Student: The target is an acyl-CoA thioesterase from Alkalibacter: MKKDRYHRKVFYYETDKMGIVHHANYIRMMEEARIHLLENLGLPYDRLEEMGLMIPVLHAECKYKIPLRFGDAFQIDMVITEMTGVRMSIVYTIYGEDGITIHATGSTKHAFVDEQLHPIRLRRRFPEVYEMLLMTTLNKKEESK

The starting antibody Fv, numbered sequentially along each chain, is: VH: QVQLVQSGAEVKKPGSSVKVSCKASGGSISKHPVSWVRQAPGQGLEWMGWINSFVGKTNYAQKFQGRVIITADESSNTAYMELNSLKSEDTAVYYCAKDVWIWDKEKKQLNLIHLYIWGQGTMVTVSS VL: DIVLTQTPLSLPVSLGDQASISCRSSQSVEYEDGTNYLHWYLQKPGQSPKLLIYKASNRLSGVPDRFSGSGSGTDFTLKISRVEAEDLGVYFCSQNLLFKGYTFGAGTKLELK

This is the structural model for those sequences.
């Protein structure tokens, strides 16, 4: 079952003169997929920020395999690969319209911080958010710090 | 607000299976876990398991592990509970119930409220 | 599994009485942040259970202030300051340690003398 993948078509402004998606816009596509995941867990990012939970990106990577072009439909599959109380790592696969052809892969690493950018322990401060995110991870190890 | 409507009463023979449906309206079945809870006549409540259909994960109570299958169909916005190898002691009302995130405006906090929205119940009678 | 023991199993009252229902768990239901994942439901005859109190002491919106919950760890109490006719039915406590599964107490029937 290939449900709950983030999907849309490439917009014209995302492409360069050659008609292919600018490499930086893949990072934005991954962000859209991340927000989509959170919304579908019932954790819209604006609510998280309002309650004092910030999730900055510490690291982002993308490997470009097959270009996406204006008007192409794409789908993003994402998996939380590591979840601790202070860090989260996510892997992304960007598929074409067929849901099989891999156009790009990527990863991001995140911290959990308060509004003053001080680290927080998600398990202690927001345990329900922590447990919901942990449910989505492949890594079953629970971390505390 | 989400509402849960369940399929109608069923009469089954021992050894058979039953599949009860739980259709959501006013919200998605897939955003929050859906649990199944049963109640034998004159008895208390017994949790059977939950599904989080967006994540694709289930969790079953040990008593029902191997006999219960909980699924969801996002296109019909419906969760299902199938109980196999029925016995007379499986005669009960079967409820679906859904967890919900509630925003507390005063505290600026999301609270996950477990088993907040309940279906109307489905009577399953197992008899020879 | 965490076992919840409710007492009493039957509580006869007159309207206007105070009522007190106890729920004891076999293990602590207190999470690392101090939150107690114990909840109280009322089930009236022929109806689905209805949440009253979540996380030990928080009244759900629309629940009258005559209901109060208290306790921590393993010992919890639901109190009704003045019982009204609409409060009659069976009260259940319930626990969940965040997606680990649920258990329920056996119930306390609040009924007229």
């Amino acid at each position: 079952m290939k449900k709950d993948r983030y999907h849309r078509k490439v917009f014209y402004y995302e492409t360069d003169k050659m008609g292919i998606v600018h490499h930086a816009n893949y990072i934005r596509m991954m962000e859209e997929a991340r927000i989509h995941l959170l919304e579908n867990l019932g954790l819209p990012y604006d609510r998280l920020e309002e309650m004092g939970l910030m999730i900055p990106v510490l690291h982002a990577e993308c490997k470009y395999k097959i270009p996406l072009r204006f008007g192409d439909a794409f789908q993003i599959d994402m998996v939380i690969t590591e979840m601790t109380g202070v860090r989260m790592s996510i892997v992304y696969t960007i598929y074409g319209e067929d849901g099989i052809t891999i156009h790009a892969t990527g990863s991001t690493k995140h911290a959990f911080v308060d509004e003053q950018l001080h680290p927080i322990r998600l398990r202690r401060r927001f345990p329900e958010v922590y447990e919901m995110l942990l449910m989505t991870t492949l890594n079953k190890k629970e971390e505390s710090k | 607000q989400v509402q849960l409507v369940q399929s109608g009463a069923e009469v089954k023979k021992p050894g058979s299976s039953v599949k009860v449906s739980c259709k959501a309206s006013g919200g998605s079945i897939s955003k929050h876990p859906v649990s199944w809870v049963r109640q034998a006549p004159g008895q208390g409540l017994e949790w059977m398991g939950w599904i989080n259909s967006f994540v694709g994960k289930t969790n079953y109570a040990q008593k029902f592990q191997g006999r219960v299958i909980i699924t969801a169909d996002e296109s019909s916005n419906t969760a299902y509970m199938e109980l196999n190898s029925l016995k007379s002691e499986d005669t009960a009302v079967y409820y679906c119930a859904k967890d919900v995130w509630i925003w507390d405006k005063e505290k600026k906090q999301l609270n996950l409220i477990h088993l907040y929205i309940w279906g109307q119940g489905t009577m399953v009678t197992v008899s020879s | 599994d965490i076992v919840l023991t409710q007492t009493p199993l039957s509580l006869p009252v007159s309207l206007g009485d105070q009522a007190s229902i106890s729920c004891r768990s076999s293990q602590s239901v207190e999470y690392e942040d101090g939150t107690n994942y114990l909840h109280w439901y009322l089930q009236k005859p022929g109806q689905s259970p209805k949440l009253l109190i979540y996380k030990a002491s928080n009244r759900l919106s629309g629940v009258p202030d005559r209901f109060s919950g208290s306790g921590s760890g393993t010992d919890f109490t639901l109190k009704i300051s003045r019982v009204e006719a609409e409060d009659l039915g069976v009260y259940f406590c319930s626990q969940n340690l965040l997606f680990k599964g649920y258990t329920f107490g056996a119930g306390t029937k609040l009924e007229l003398k």

Tutor: Every structure and outcome here is a computed prediction, not a measurement.

Student: HC Ser30 has no steady contact, LC Tyr31 hydrogen-bonds to target Arg123 and Glu131, and LC Phe99 lies against target Glu131, Met132 and Met135. How does HC Ser30→His + LC Tyr31→Asp + LC Phe99→Tyr change binding?

Tutor: It erodes predicted binding. HC His30 only grazes the target. LC Asp31 forms a salt bridge with target Arg123 but loses the ring's packing, and LC Tyr99 leaves both methionines. Lost nonpolar contact may be the cost.

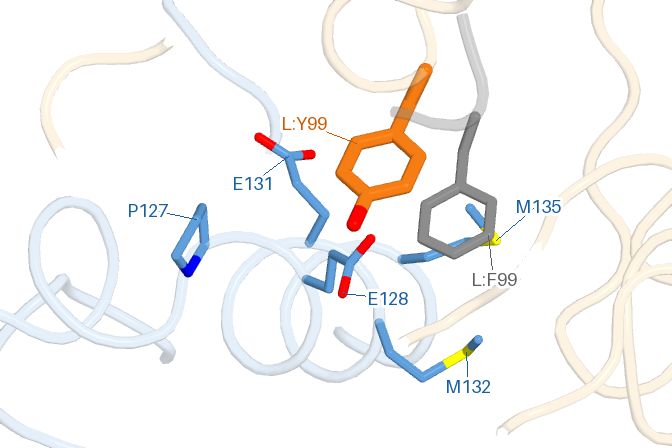
LC Phe99→Tyr near target Glu131, Met132 and Met135, with the old side chain gray, the new one orange and target residues blue. Here and below, any dashes link polar atoms that lie close in one sampled model; the text goes by what most predictions agree on, which may be fewer bonds.

Student: HC Asn52 touches target Met135, HC Lys57 hydrogen-bonds to its backbone, and HC Thr58 has no steady contact. Would HC Asn52→Tyr + HC Lys57→Arg + HC Thr58→Glu strengthen the grip?

Tutor: Yes, it strengthens predicted binding, and this variant becomes the reference. HC Tyr52 covers target Met132 and Met135, HC Arg57 keeps the backbone bond, and HC Glu58 stays clear. HC Lys31 and His32 gain hydrogen bonds to target Asn40 and the Leu41 backbone. Aromatic rings suit methionine's polarizable sulfur, though no edit earns sole credit.

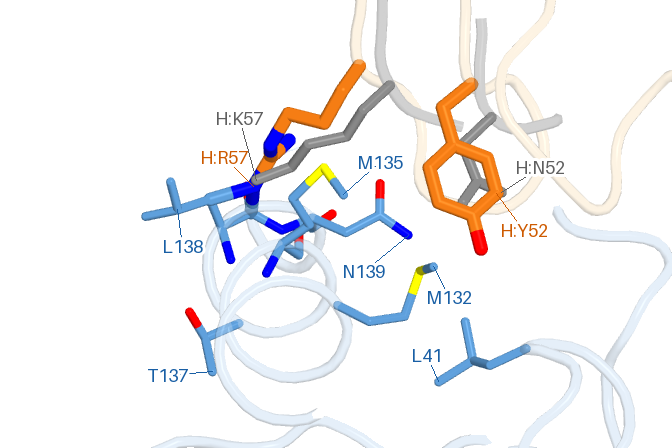
HC Asn52→Tyr and HC Lys57→Arg near target Met132 and Met135.

Student: HC Gly56 makes no lasting contact. Does HC Gly56→Thr raise, lower or preserve binding?

Tutor: It preserves it in the prediction, and the reference stays. Threonine makes no lasting contact either, so it probably has little to contribute.

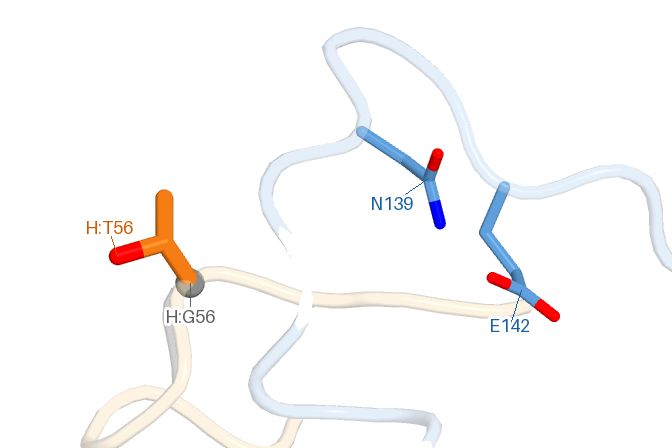
HC Gly56→Thr near target Asn139 and Glu142.

Student: HC Arg57 bonds to the target's Met135 backbone, HC Trp103 rests on target Arg47, Glu50 and Met51, and HC Lys108 skims the last two. What does HC Arg57→Trp + HC Trp103→Glu + HC Lys108→Val do?

Tutor: It greatly weakens predicted binding. HC Trp57 touches target Met135 without the bond, and HC Val108 meets target Met51. HC Glu103 pairs with target Arg47 but sits near the like-charged Glu50. One salt bridge probably cannot replace a broad ring and a backbone bond.

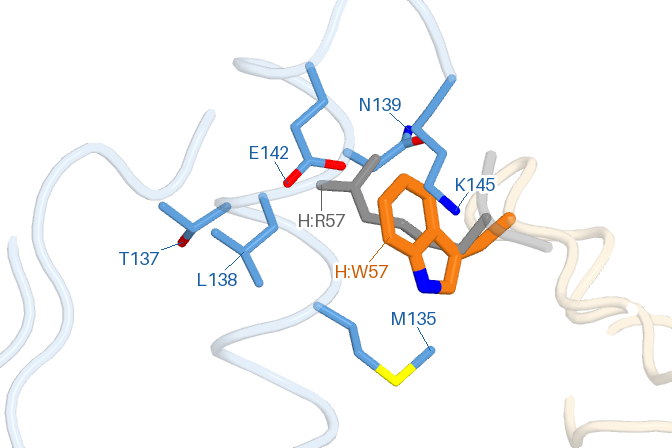
HC Arg57→Trp near target Met135, Leu138 and Asn139.

Student: HC His114 brushes target Glu128, LC Asp33 touches target Pro127, and LC Leu98 contacts both plus target Glu131. How does HC His114→Leu + LC Asp33→Lys + LC Leu98→Phe change binding?

Tutor: It leaves predicted binding about as is, so we keep the reference. LC Phe98 holds the same partners, LC Lys33 grazes target Arg124, and HC Leu114 has no steady contact. Little seems gained or lost.

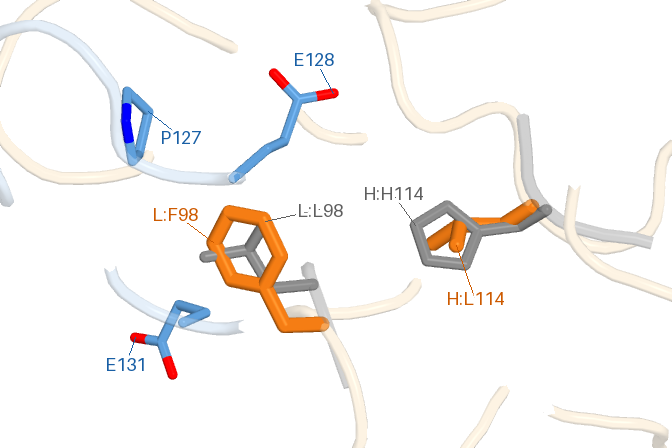
LC Leu98→Phe and HC His114→Leu near target Pro127, Glu128 and Glu131.

Student: HC Tyr52 covers target Met132 and Met135. Would HC Tyr52→Arg strengthen the grip?

Tutor: No, it sharply weakens the predicted grip. Arginine hardly reaches either methionine, and the hydrogen bonds to target Asn40 and Leu41 from HC Lys31 and His32 disappear. This lone edit suggests that a charged side chain suits the nonpolar patch poorly.

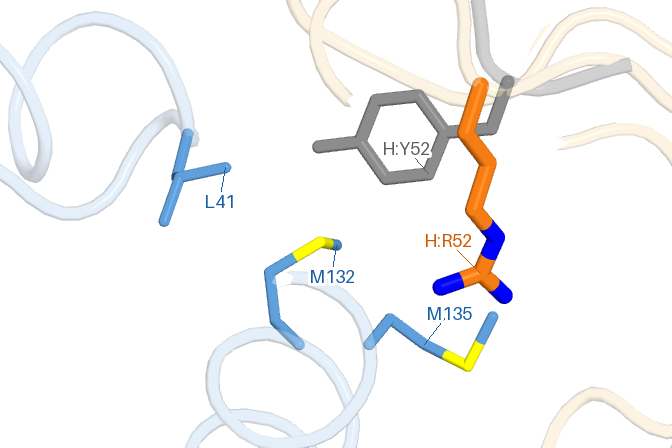
HC Tyr52→Arg near target Leu41, Met132 and Met135.

Student: Besides that tyrosine on the methionines, LC Glu32 forms a salt bridge with target Arg123, and LC Tyr37 touches target Glu128. Does HC Tyr52→Phe + LC Glu32→Ile + LC Tyr37→Arg raise, lower or preserve binding?

Tutor: It roughly preserves predicted binding, leaving the reference unchanged. HC Phe52 still covers both methionines, suggesting the hydroxyl is dispensable. LC Ile32 lies against target Arg123 and Arg124, while LC Arg37 pairs with target Glu128. The new salt bridge may offset the lost one.

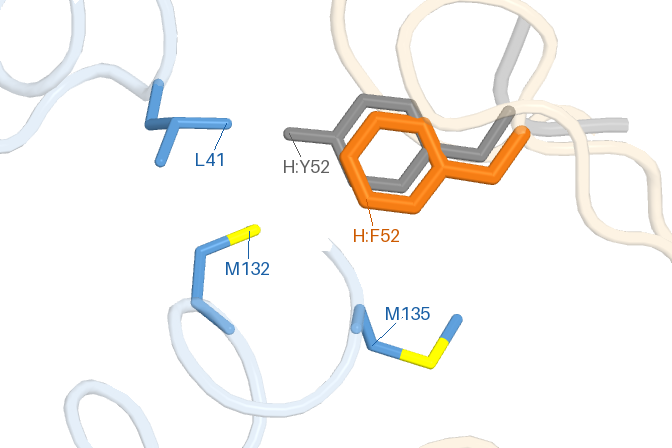
HC Tyr52→Phe near target Leu41, Met132 and Met135.

Student: LC Asp33 sits against target Pro127. What does LC Asp33→Asn do?

Tutor: It strengthens predicted binding, giving a new reference. Asparagine contacts target Arg124 and hydrogen-bonds to its backbone. Its amide can donate a hydrogen bond, which charged aspartate cannot, and that plausibly explains the gain.

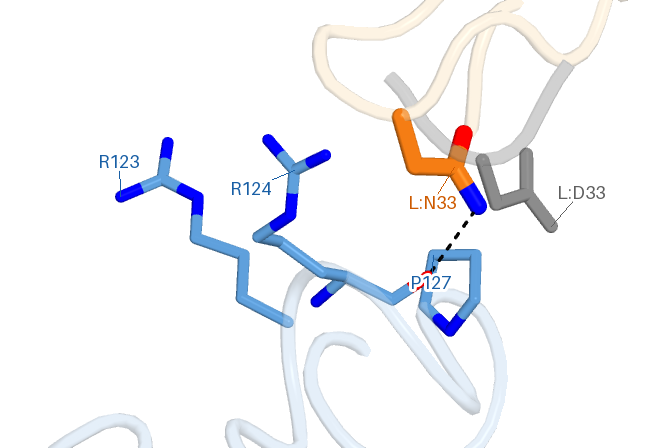
LC Asp33→Asn near target Arg123, Arg124 and Pro127.

Student: Now HC Tyr52 touches target Met132, HC Arg57 bonds to the target's Met135 backbone and reaches Leu138, and LC Asn33 bonds to target Arg124. How does HC Tyr52→Phe + HC Arg57→Lys + LC Asn33→Asp change binding?

Tutor: It erodes predicted binding. HC Phe52 covers both methionines, and HC Lys57 keeps its bond but misses target Leu138. LC Asp33 returns to target Pro127 without the backbone bond. Undoing the previous gain probably accounts for some of the drop.

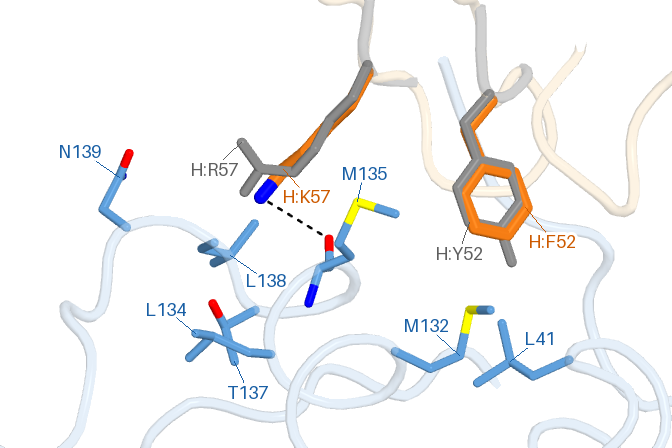
HC Arg57→Lys and HC Tyr52→Phe near target Met132, Met135 and Leu138.

Student: HC Phe54 nestles against target Asp4, Leu37, Asn40 and Leu41. Would HC Phe54→Val strengthen the grip?

Tutor: No, the predicted grip is far weaker. Valine only brushes target Asn40 and Leu41. It is hydrophobic too, but apparently too short to fill the space the ring occupies.

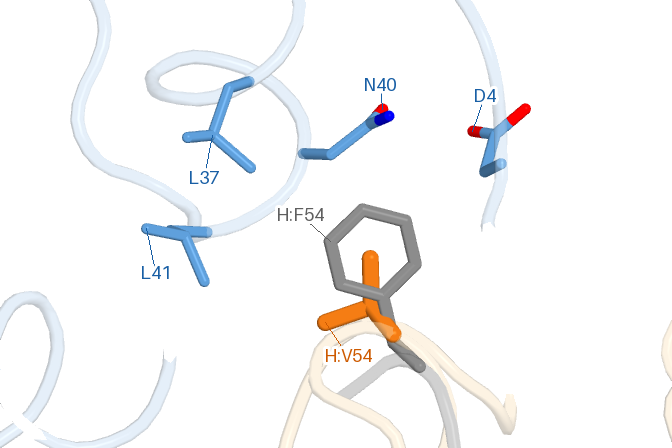
HC Phe54→Val near target Asp4, Leu37, Asn40 and Leu41.

Student: HC Phe54 fills that spot, HC Lys31 hydrogen-bonds to target Asn40, and HC Asn111 grazes target Glu128. Does HC Lys31→Gly + HC Phe54→Thr + HC Asn111→Ile raise, lower or preserve binding?

Tutor: It lowers predicted binding greatly. HC Gly31 loses the bond, HC Thr54 retains only target Asn40, and HC Ile111 has no steady partner. HC His32 also lets go of target Leu41. As with valine, losing the ring is a likely contributor.

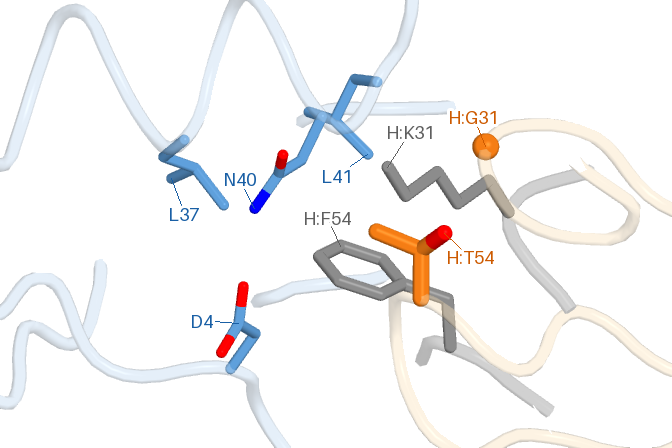
HC Phe54→Thr and HC Lys31→Gly near target Leu37, Asn40 and Leu41.

Student: HC Arg57 touches target Met135 and Leu138, bonding to the former's backbone. What does HC Arg57→Tyr do?

Tutor: It weakens predicted binding. Tyrosine still touches target Met135 but loses the bond and Leu138. This position seems to need a long, flexible donor that can reach the backbone.

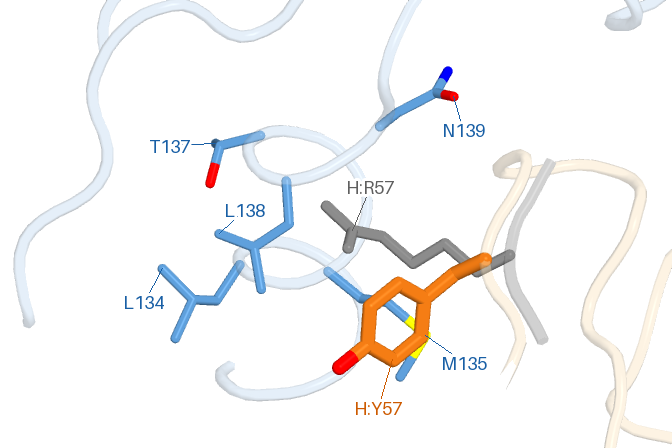
HC Arg57→Tyr near target Met135 and Leu138.

Student: Alongside that arginine, HC Val55 touches target Met135 and bonds through its own backbone to target Asn139. HC Leu110 contacts target Arg47 and Met51. How does HC Val55→Ala + HC Arg57→Met + HC Leu110→Ile change binding?

Tutor: It severely erodes predicted binding. HC Ala55 scarcely meets the target, and HC Met57 touches target Met135 and Lys140 with no hydrogen bond. HC Ile110 keeps target Met51 but trades Arg47 for Phe126 and Val129. The new packing apparently cannot make up for the lost bonds.

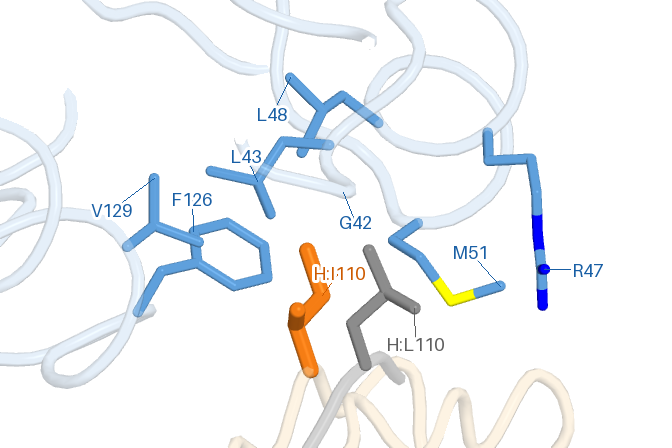
HC Leu110→Ile near target Arg47, Met51, Phe126 and Val129.

Student: HC Tyr52 touches target Met132, HC Val55 meets target Met135 and Asn139, and LC Leu98 lies on target Pro127, Glu128 and Glu131. Would HC Tyr52→Pro + HC Val55→Ile + LC Leu98→Lys strengthen the grip?

Tutor: No, it greatly weakens the predicted grip. HC Pro52 touches target Met135 instead, HC Ile55 shifts to target Leu37 and Thr136, and LC Lys98 just grazes target Glu131. HC Lys31 and His32 lose their hydrogen bonds. Proline may distort the loop, but the three effects cannot be separated.

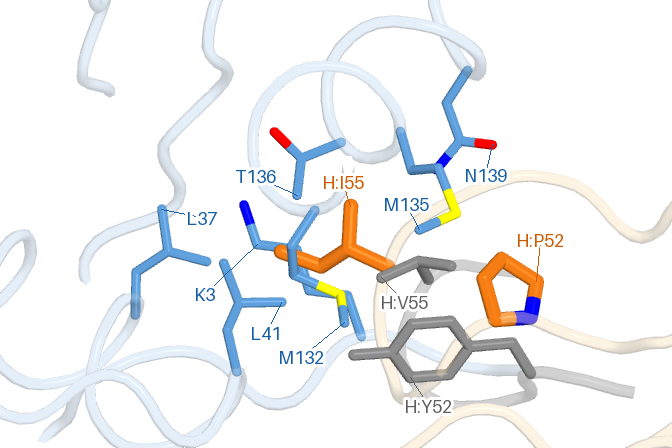
HC Val55→Ile and HC Tyr52→Pro near target Leu37, Met132, Met135 and Thr136.

Student: Which design is best overall?

Tutor: The one carrying HC Asn52→Tyr + HC Lys57→Arg + HC Thr58→Glu + LC Asp33→Asn. It is predicted to bind far better than the start, with a confidently modelled interface: VH: QVQLVQSGAEVKKPGSSVKVSCKASGGSISKHPVSWVRQAPGQGLEWMGWIYSFVGRENYAQKFQGRVIITADESSNTAYMELNSLKSEDTAVYYCAKDVWIWDKEKKQLNLIHLYIWGQGTMVTVSS VL: DIVLTQTPLSLPVSLGDQASISCRSSQSVEYENGTNYLHWYLQKPGQSPKLLIYKASNRLSGVPDRFSGSGSGTDFTLKISRVEAEDLGVYFCSQNLLFKGYTFGAGTKLELK

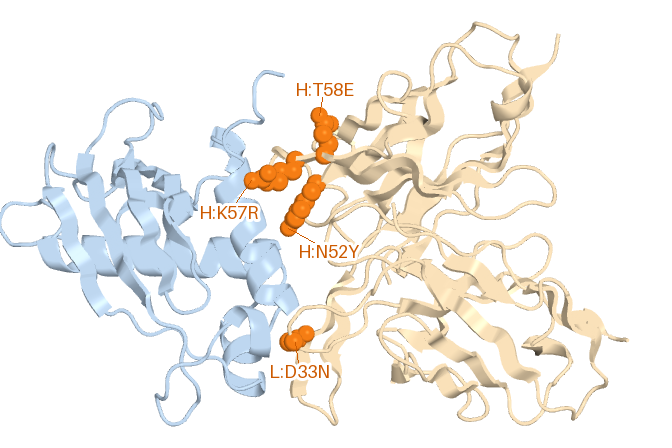
The final complex, with the target pale blue, the binder pale orange and side chains that differ from the start as orange spheres.

Student: What does this target want from a binder?

Tutor: The predictions favor aromatic rings on its nonpolar patches: phenylalanine at HC 54 against target Leu37 and Leu41, and tyrosine or probably phenylalanine at HC 52 by target Met132. They also favor donors that reach the target's backbone, with arginine at HC 57 for Met135 and asparagine at LC 33 for Arg124.

HC Trp101, HC Trp103, LC Tyr31 and LC Phe99 supply broad packing, while LC Glu32 and LC Lys55 pair with target Arg123 and Glu128, though none is tested alone.

The predictions disfavor small residues at HC 54, arginine at HC 52 and losing the backbone bond at HC 57. Variants that trade a well-packed ring for an acidic residue also fare worse, even when a salt bridge forms.